# Designing a minibinder against a Chloroflexota bAvd-like protein

The target is a bAvd-like domain-containing protein from Chloroflexota, possibly just one domain of it. Its site is mostly helical and mixes aromatic and aliphatic side chains with glutamines, arginines and a few acids.

Target sequence: MNESPVFTRTYDLLLWLIPQVQGFPRAYRFSLSERIQNIALDFQDQLIAAGKSRASQRQTHLRQADVRLEQLRLWMRFARDQKLISVPQYEHFARMVTETGNCLGGWIKDEMGSK

Starting binder, 94 residues: QNLSEEELQRLFNIIFNIVDDILELLAEGDKSSSEIKNEIIKKYEKKMDKKTKKFELDFFIDHLLEPMEESSSSDESIVKVLASFFKALKSNSS

Modelled complex:
């Protein structure tokens, strides 16, 4: 199977992201860090579910994935603002999310055309 | 009164849940600001214990919803609102 780029980019994002947020100070581990990790894993879960679904169920999973990506952007920006990640780390994150989001956006657009 | 570290962590998680729920409801696009606010208050007011009832949930939601709906690029405003509440809650825990 030629794998859609969104799955590969998501795996690479998770491989990079999870260790970064696991390194947050103790005060943030059971609140912000855990939240970011769960959102990132839910994003992947929604993409997997979309791949195994059709029609309106697929569109629902893709919309949920899109929301998870938006939530992830917000919390990582908040983490940068709280100095939990550096500006260069945030910029690397932002590049990966932009590339992943472009792939997701293309998939959503394709599903709108297929009905 | 001052919040314990555990009470503070619980309140932060409630705040973070509210933000995530509002983003999801806005993405669905079928509810007004008033409907979203009422749904969030209904869901979360029962999770506020007596020590955290002084947290003005209604006021917090209003301060989040306005920038989330008005601007196409309001993430910095949302982050500033969160940082202000986060700092205020931390000072109450000392």
């Amino acid at each position: 199977m030629n794998e859609s780029p969104v799955f590969t980019r998501t795996y690479d994002l998770l491989l990079w992201l999870i260790p970064q947020v696991q390194g947050f100070p103790r005060a943030y581990r059971f609140s912000l860090s855990e939240r970011i990790q769960n959102i990132a894993l839910d994003f992947q879960d929604q993409l997997i579910a979309a791949g195994k679904s059709r029609a309106s169920q697929r569109q629902t999973h893709l919309r949920q994935a899109d929301v998870r990506l938006e939530q992830l952007r917000l919390w990582m920006r908040f983490a940068r603002d709280q100095k939990l990640i550096s500006v260069p780390q945030y910029e690397h994150f932002a590049r990966m999310v932009t590339e992943t989001g472009n792939c997701l956006g293309g998939w959503i657009k394709d599903e709108m055309g297929s009905k | 009164q001052n919040l314990s570290e555990e009470e503070l962590q619980r309140l932060f998680n409630i705040i973070f849940n509210i933000v995530d729920d509002i983003l999801e409801l806005l993405a669905e696009g079928d509810k007004s600001s008033s409907e979203i606010k009422n749904e969030i208050i209904k869901k979360y007011e029962k999770k506020m214990d007596k020590k955290t009832k002084k947290f003005e949930l209604d006021f917090f939601i209003d301060h989040l919803l306005e920038p989330m709906e008005e601007s196409s690029s309001s993430d910095e405003s949302i982050v500033k609102v969160l940082a202000s509440f986060f700092k205020a809650l931390k000072s109450n825990s000392s």

The binder meets this site with helices 1 and 4. All structures and binding effects here are computed by a model, not measured. Each variant is made from, and compared with, the current lead, meaning the best design so far.

## Around the target's aromatic residues

For L82K/K90R, the model expects binding to fall sharply. In the starting design, binder Leu82 rests against target Trp75 and Phe78, while binder Lys90 hydrogen-bonds to target Tyr28. The variant has no reliable pose. Burying a lysine's charge against the aromatic pair is a plausible cost, though neither mutation is tested alone.

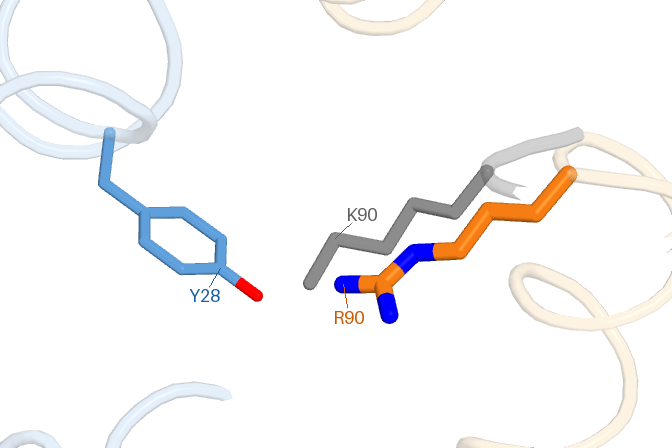
K90R beside target Tyr28, with the old side chain gray, the new one orange and the target blue. Here and below, any dashes link polar atoms that lie close in one sampled model; the text follows the consensus of the predictions, so the two can differ.

After V19I/E24L/F86H, predicted affinity is much lower. Binder Val19 originally touches target Trp75, binder Glu24 reaches target Gln64, Val67 and Arg68, and binder Phe86 has no steady partner. The model cannot place this variant with confidence, so the cause stays open.

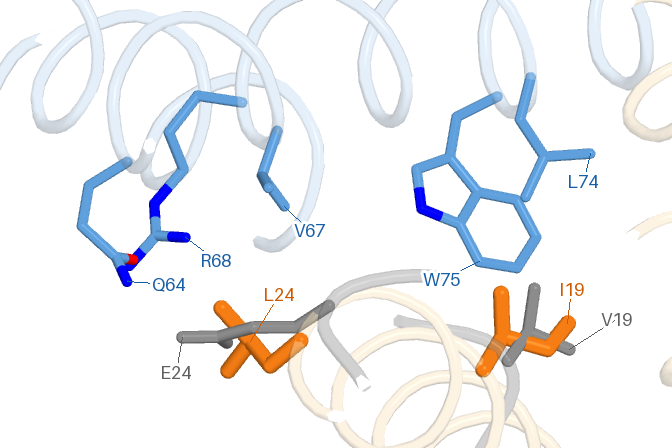
E24L and V19I with target Gln64, Val67, Arg68, Leu74 and Trp75.

S73D/L82V probably leaves the binder holding the target more tightly, according to the model. Binder Ser73, in a loop, has no steady contact, whereas aspartate there just reaches target Arg77. Valine at binder position 82 keeps target Phe78 but gives up Trp75, and binder Val79 gains target Leu74. A smaller hydrophobe may help helix 4 settle, or the acid may suit the arginine. Both mutations are carried forward.

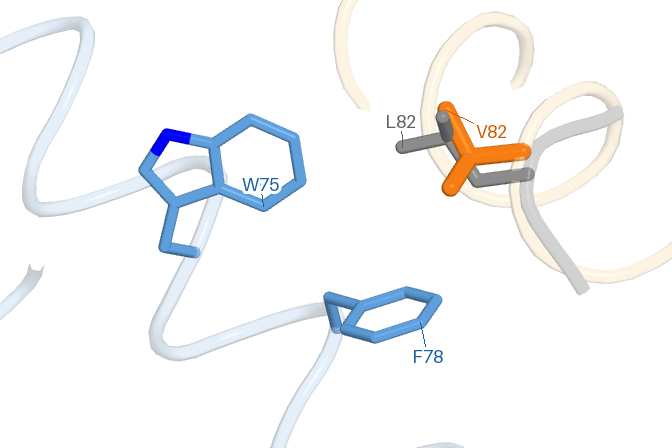
L82V beside target Trp75 and Phe78.

## The middle of helix 1 and its neighbours on helix 4

With N17D/V79Y, binding is expected to drop steeply. Binder position 17 trades a hydrogen bond to target Arg35 for a salt bridge. Binder Tyr79 keeps valine's contacts with target Leu74, Arg77 and Phe78 and adds a hydrogen bond to Asp81. Elsewhere, binder Glu24 loses its salt bridge to target Arg68, and binder Asp75 moves from target Leu74 to the like-charged Glu70. The bulky ring may disturb the fit, but the local gains alone would not suggest this result.

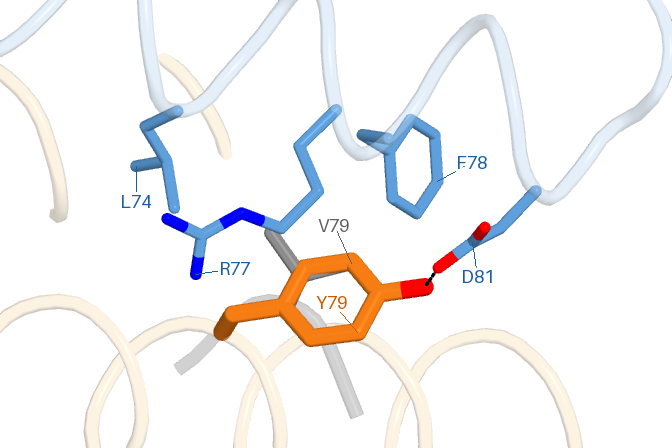
V79Y among target Leu74, Arg77, Phe78 and Asp81.

Computed affinity is far lower after Q9V/D20V/V79Q, and no dependable pose emerges. In the current lead, binder Asp20 forms a salt bridge with target Arg35 and a hydrogen bond with Trp75, neither of which a valine side chain can make. Binder Gln9 bonds to the backbone of target Ala27, and binder Val79 sits in a largely hydrophobic spot that may suit glutamine poorly. The three effects cannot be separated here.

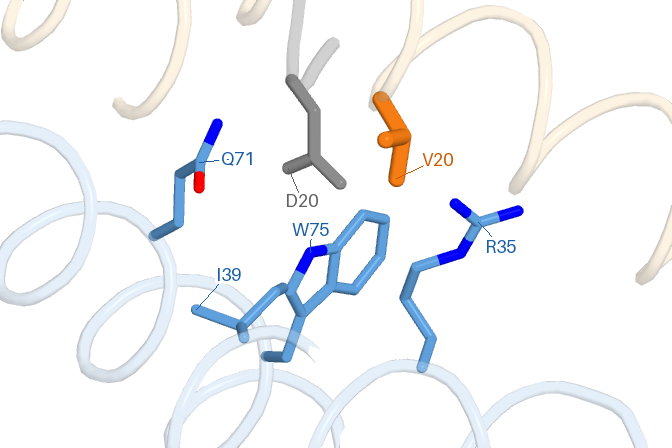
D20V with target Arg35, Ile39, Gln71 and Trp75.

F16W/D20K/I78F likely leaves a much looser complex, going by the prediction. Binder Phe16 normally nestles among target Ser31, Leu32, Arg35, Trp75 and Phe78. The pose now shifts, with tryptophan meeting Arg35, Ile39 and Trp75. Binder Lys20 retains only target Gln71, while the binder's new Phe78 adds target Arg73 to its Leu74 contact. A larger ring and a charge reversal near Arg35 could each displace helix 1.

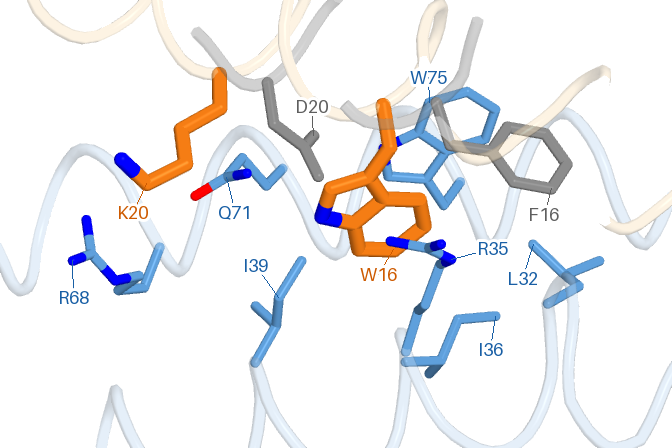
F16W and D20K with target residues including Leu32, Arg35, Ile39, Gln71 and Trp75.

For V19T/E24T, the model expects a large fall in binding. Binder Thr19 still lies against target Trp75, but binder Thr24 only grazes target Gln64 and Val67, without glutamate's hydrogen bond or salt bridge. Putting a hydroxyl where valine offered the indole a methyl may be costly, although the pair does not isolate that effect.

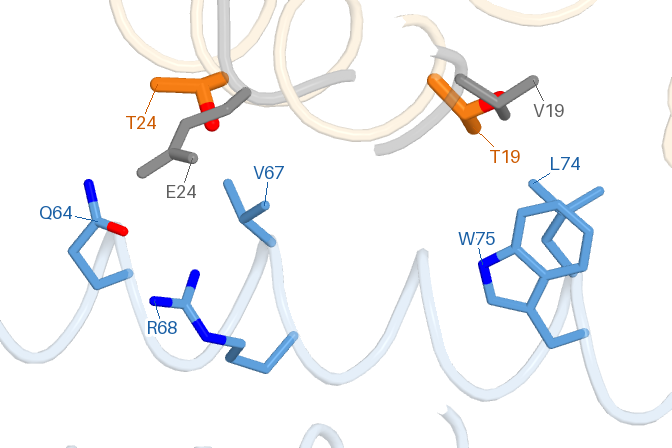
E24T and V19T with target Gln64, Val67, Arg68, Leu74 and Trp75.

After F16K/D75R, modelled affinity is much lower, with no trustworthy pose. Binder Asp75 lies against target Leu74 and close to Glu70, so arginine looks reasonable on charge alone. Lysine at binder position 16, however, replaces a well-surrounded ring with a positive charge beside target Arg35, which seems the likelier problem.

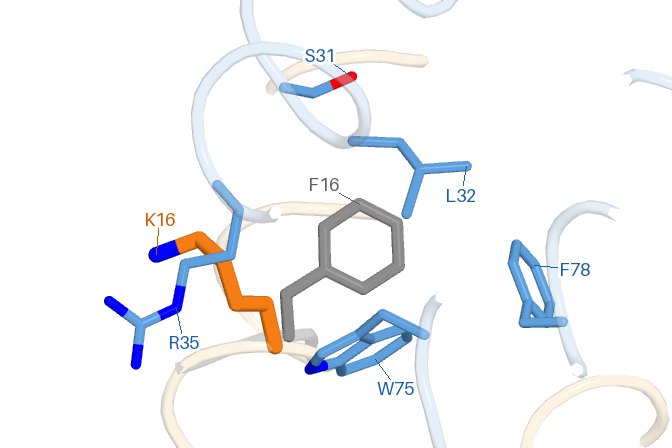
F16K among target Ser31, Leu32, Arg35, Trp75 and Phe78.

F16W/A27L is predicted to leave the binder far less tightly attached. Binder Ala27 only brushes target Val67 in the current lead, and the variant's placement is too uncertain to read new contacts. Both variants with tryptophan at binder position 16 fare badly, suggesting a pocket sized for phenylalanine, though each carries other mutations.

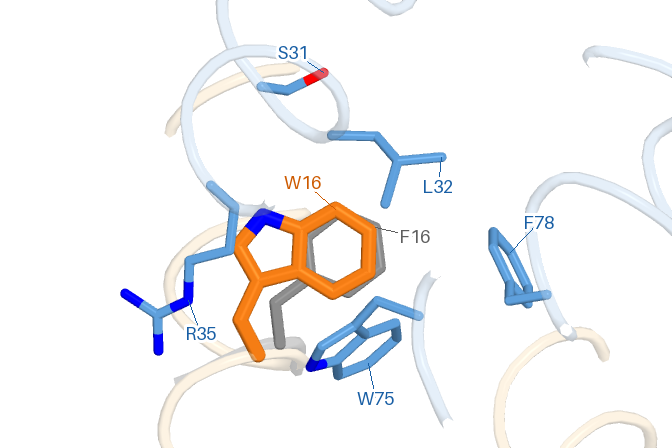
F16W among target Ser31, Leu32, Arg35, Trp75 and Phe78.

With N17W/D20Y, the model has binding falling steeply. Binder Asn17 and Asp20 both make polar contacts with target Arg35 beforehand, and no convincing pose is found afterward. Two large aromatics may crowd this spot, and neither supplies the charge that pairs with the arginine.

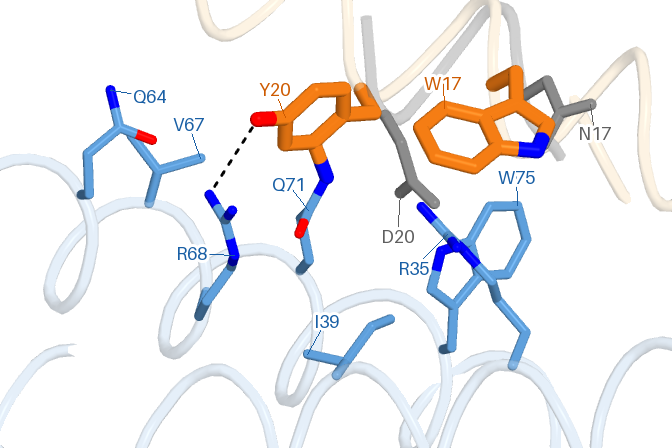
D20Y and N17W with target residues including Arg35, Ile39, Gln71 and Trp75.

Predicted affinity after N17E/E76Y/F86N is far lower. In the current lead, binder Asn17 bonds to target Arg35, binder Glu76 skims target Arg77, and binder Phe86 now leans on target Phe78. Losing that aromatic contact could matter, but without a reliable pose this is a guess.

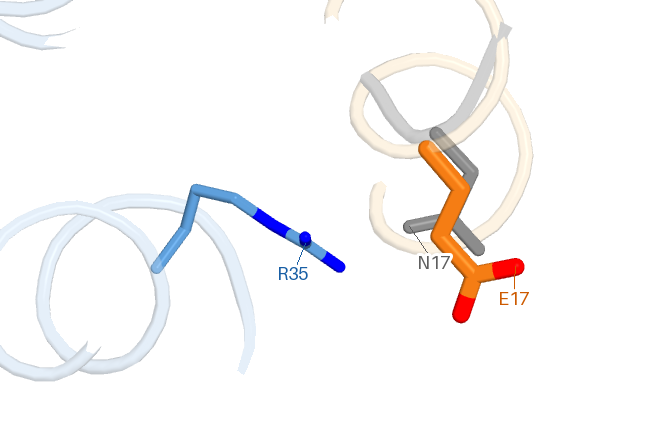
N17E beside target Arg35.

## The rim of the interface

E6K/Q9V probably tightens binding, in the model's view. Binder position 6 has no steady contact before or after. Binder Val9 exchanges glutamine's backbone hydrogen bond for packing against target Ala27 and Phe30. Nearby, binder Glu5 gains a salt bridge to target Arg26 and binder Phe12 meets target Tyr28, while binder Glu24 loses target Val67. A small hydrophobe may seat the start of helix 1 better, though an indirect effect of the lysine is possible. Both mutations join the current lead.

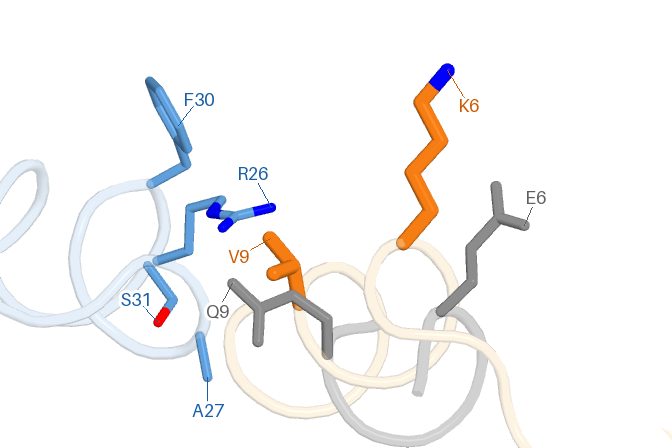
Q9V and E6K with target Arg26, Ala27, Phe30 and Ser31.

For N13Y/I78Y, the model expects much weaker binding. In the current lead, binder Asn13 bonds to the backbone of target Phe30 and touches Ser31, and binder Ile78 rests on target Leu74. Tyrosine may be too large for either place, but the variant gives no clear pose to check.

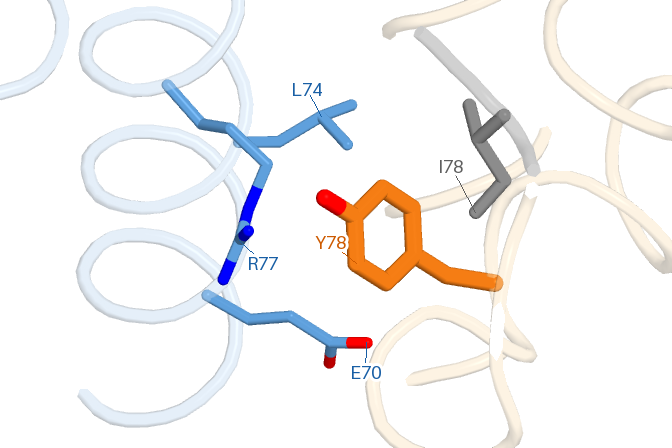
I78Y, laid onto the earlier design's pose, with target Glu70, Leu74 and Arg77.

After N17A/E24T/S74R, computed affinity is higher. Binder Ala17 gives up the hydrogen bond to target Arg35, and binder Thr24 bonds to target Gln71 in place of Gln64 and Arg68. Binder Arg74 forms a salt bridge with target Glu70, where serine had no steady partner. Binder Asp73 also gains a bridge to target Arg77, while binder Glu5 loses its bridge to target Arg26.

The new charge pairs plausibly outweigh the losses, and all three mutations are kept. Since E24T also appears in V19T/E24T, suspicion for that drop shifts toward V19T, although the backgrounds differ.

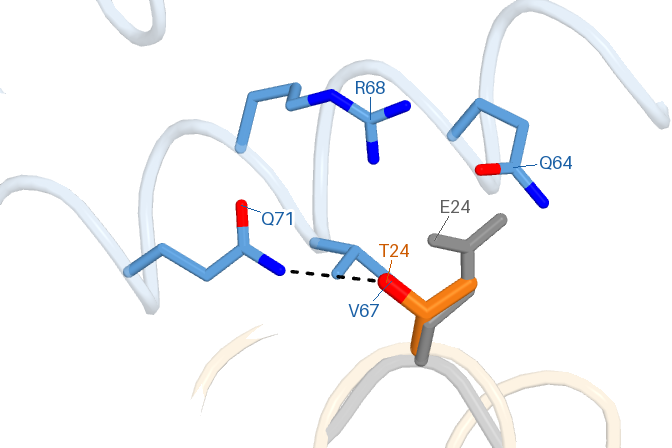
E24T with target Gln64, Val67, Arg68 and Gln71.

## Between target Arg35 and Trp75

D20T/A83S probably leaves the modelled complex much weaker. Binder Thr20 keeps the hydrogen bonds to target Gln71 and Trp75 but loses the packing against them and the salt bridge to Arg35. Binder Ser83 adds a hydrogen bond to target Gln82, which alanine scarcely reaches. Other contacts slip, including binder Asn13 with target Phe30 and binder Val79 with target Leu74.

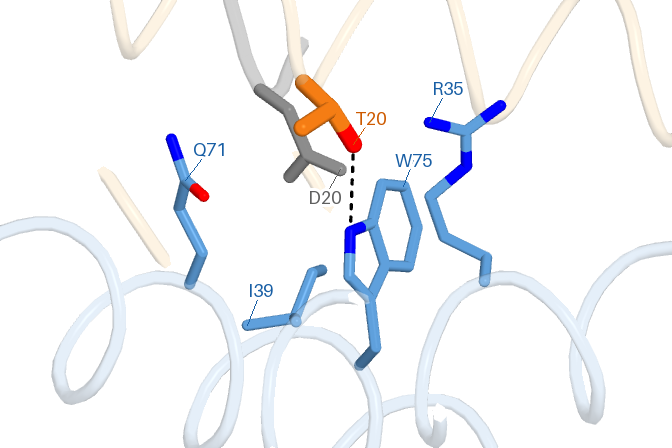
D20T with target Arg35, Ile39, Gln71 and Trp75.

For D20T/M68L, binding is expected to fall sharply. Binder position 68, on helix 3, has no steady target contact as either residue. Binder Thr20 again lacks the salt bridge, and binder Val79 again loses target Leu74. Two large drops with different companion mutations point to D20T, suggesting that hydrogen bonds cannot replace aspartate's charge and fit.

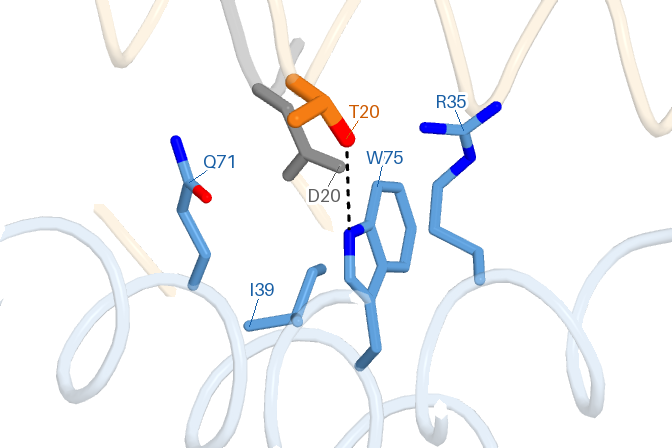
D20T in this variant, beside target Arg35, Ile39, Gln71 and Trp75.

## The interface as a whole

The best design carries E6K/Q9V/N17A/E24T/S73D/S74R/L82V. It is predicted to bind far better than the start, and the model is confident in its interface.

Final sequence: QNLSEKELVRLFNIIFAIVDDILTLLAEGDKSSSEIKNEIIKKYEKKMDKKTKKFELDFFIDHLLEPMEESSDRDESIVKVVASFFKALKSNSS

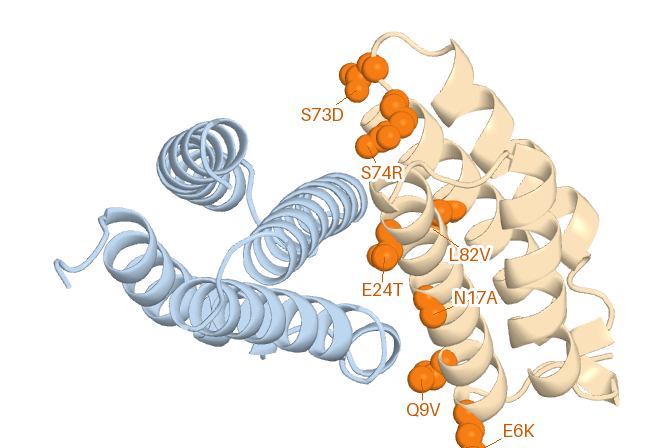
The final complex, with the target pale blue, the binder pale orange and side chains that differ from the start as orange spheres.

The predictions favor a closely fitted hydrophobic center over target Leu74, Trp75 and Phe78. The binder supplies it with Phe16 and Phe86 plus the compact aliphatic side chains of Val19, Ile78, Val79 and Val82. Beside these, the best-supported preference is for binder Asp20, which links target Arg35, Gln71 and Trp75.

At the rim, the favored design sets binder Val9 and Asn13 against the target's Phe30 loop, binder Phe12 and Lys90 against target Tyr28, and the short polar binder Thr24 against target Gln71. It also matches charges, with binder Asp73 and Glu76 facing target Arg77 and binder Arg74 facing target Glu70. Alanine is enough at binder position 17.

The predictions argue against replacing binder Asp20, putting charged or polar groups into the hydrophobic center, or introducing larger aromatics at binder positions 13, 16, 17, 78 and 79. Because every variant combines mutations, these preferences for single positions remain inferences.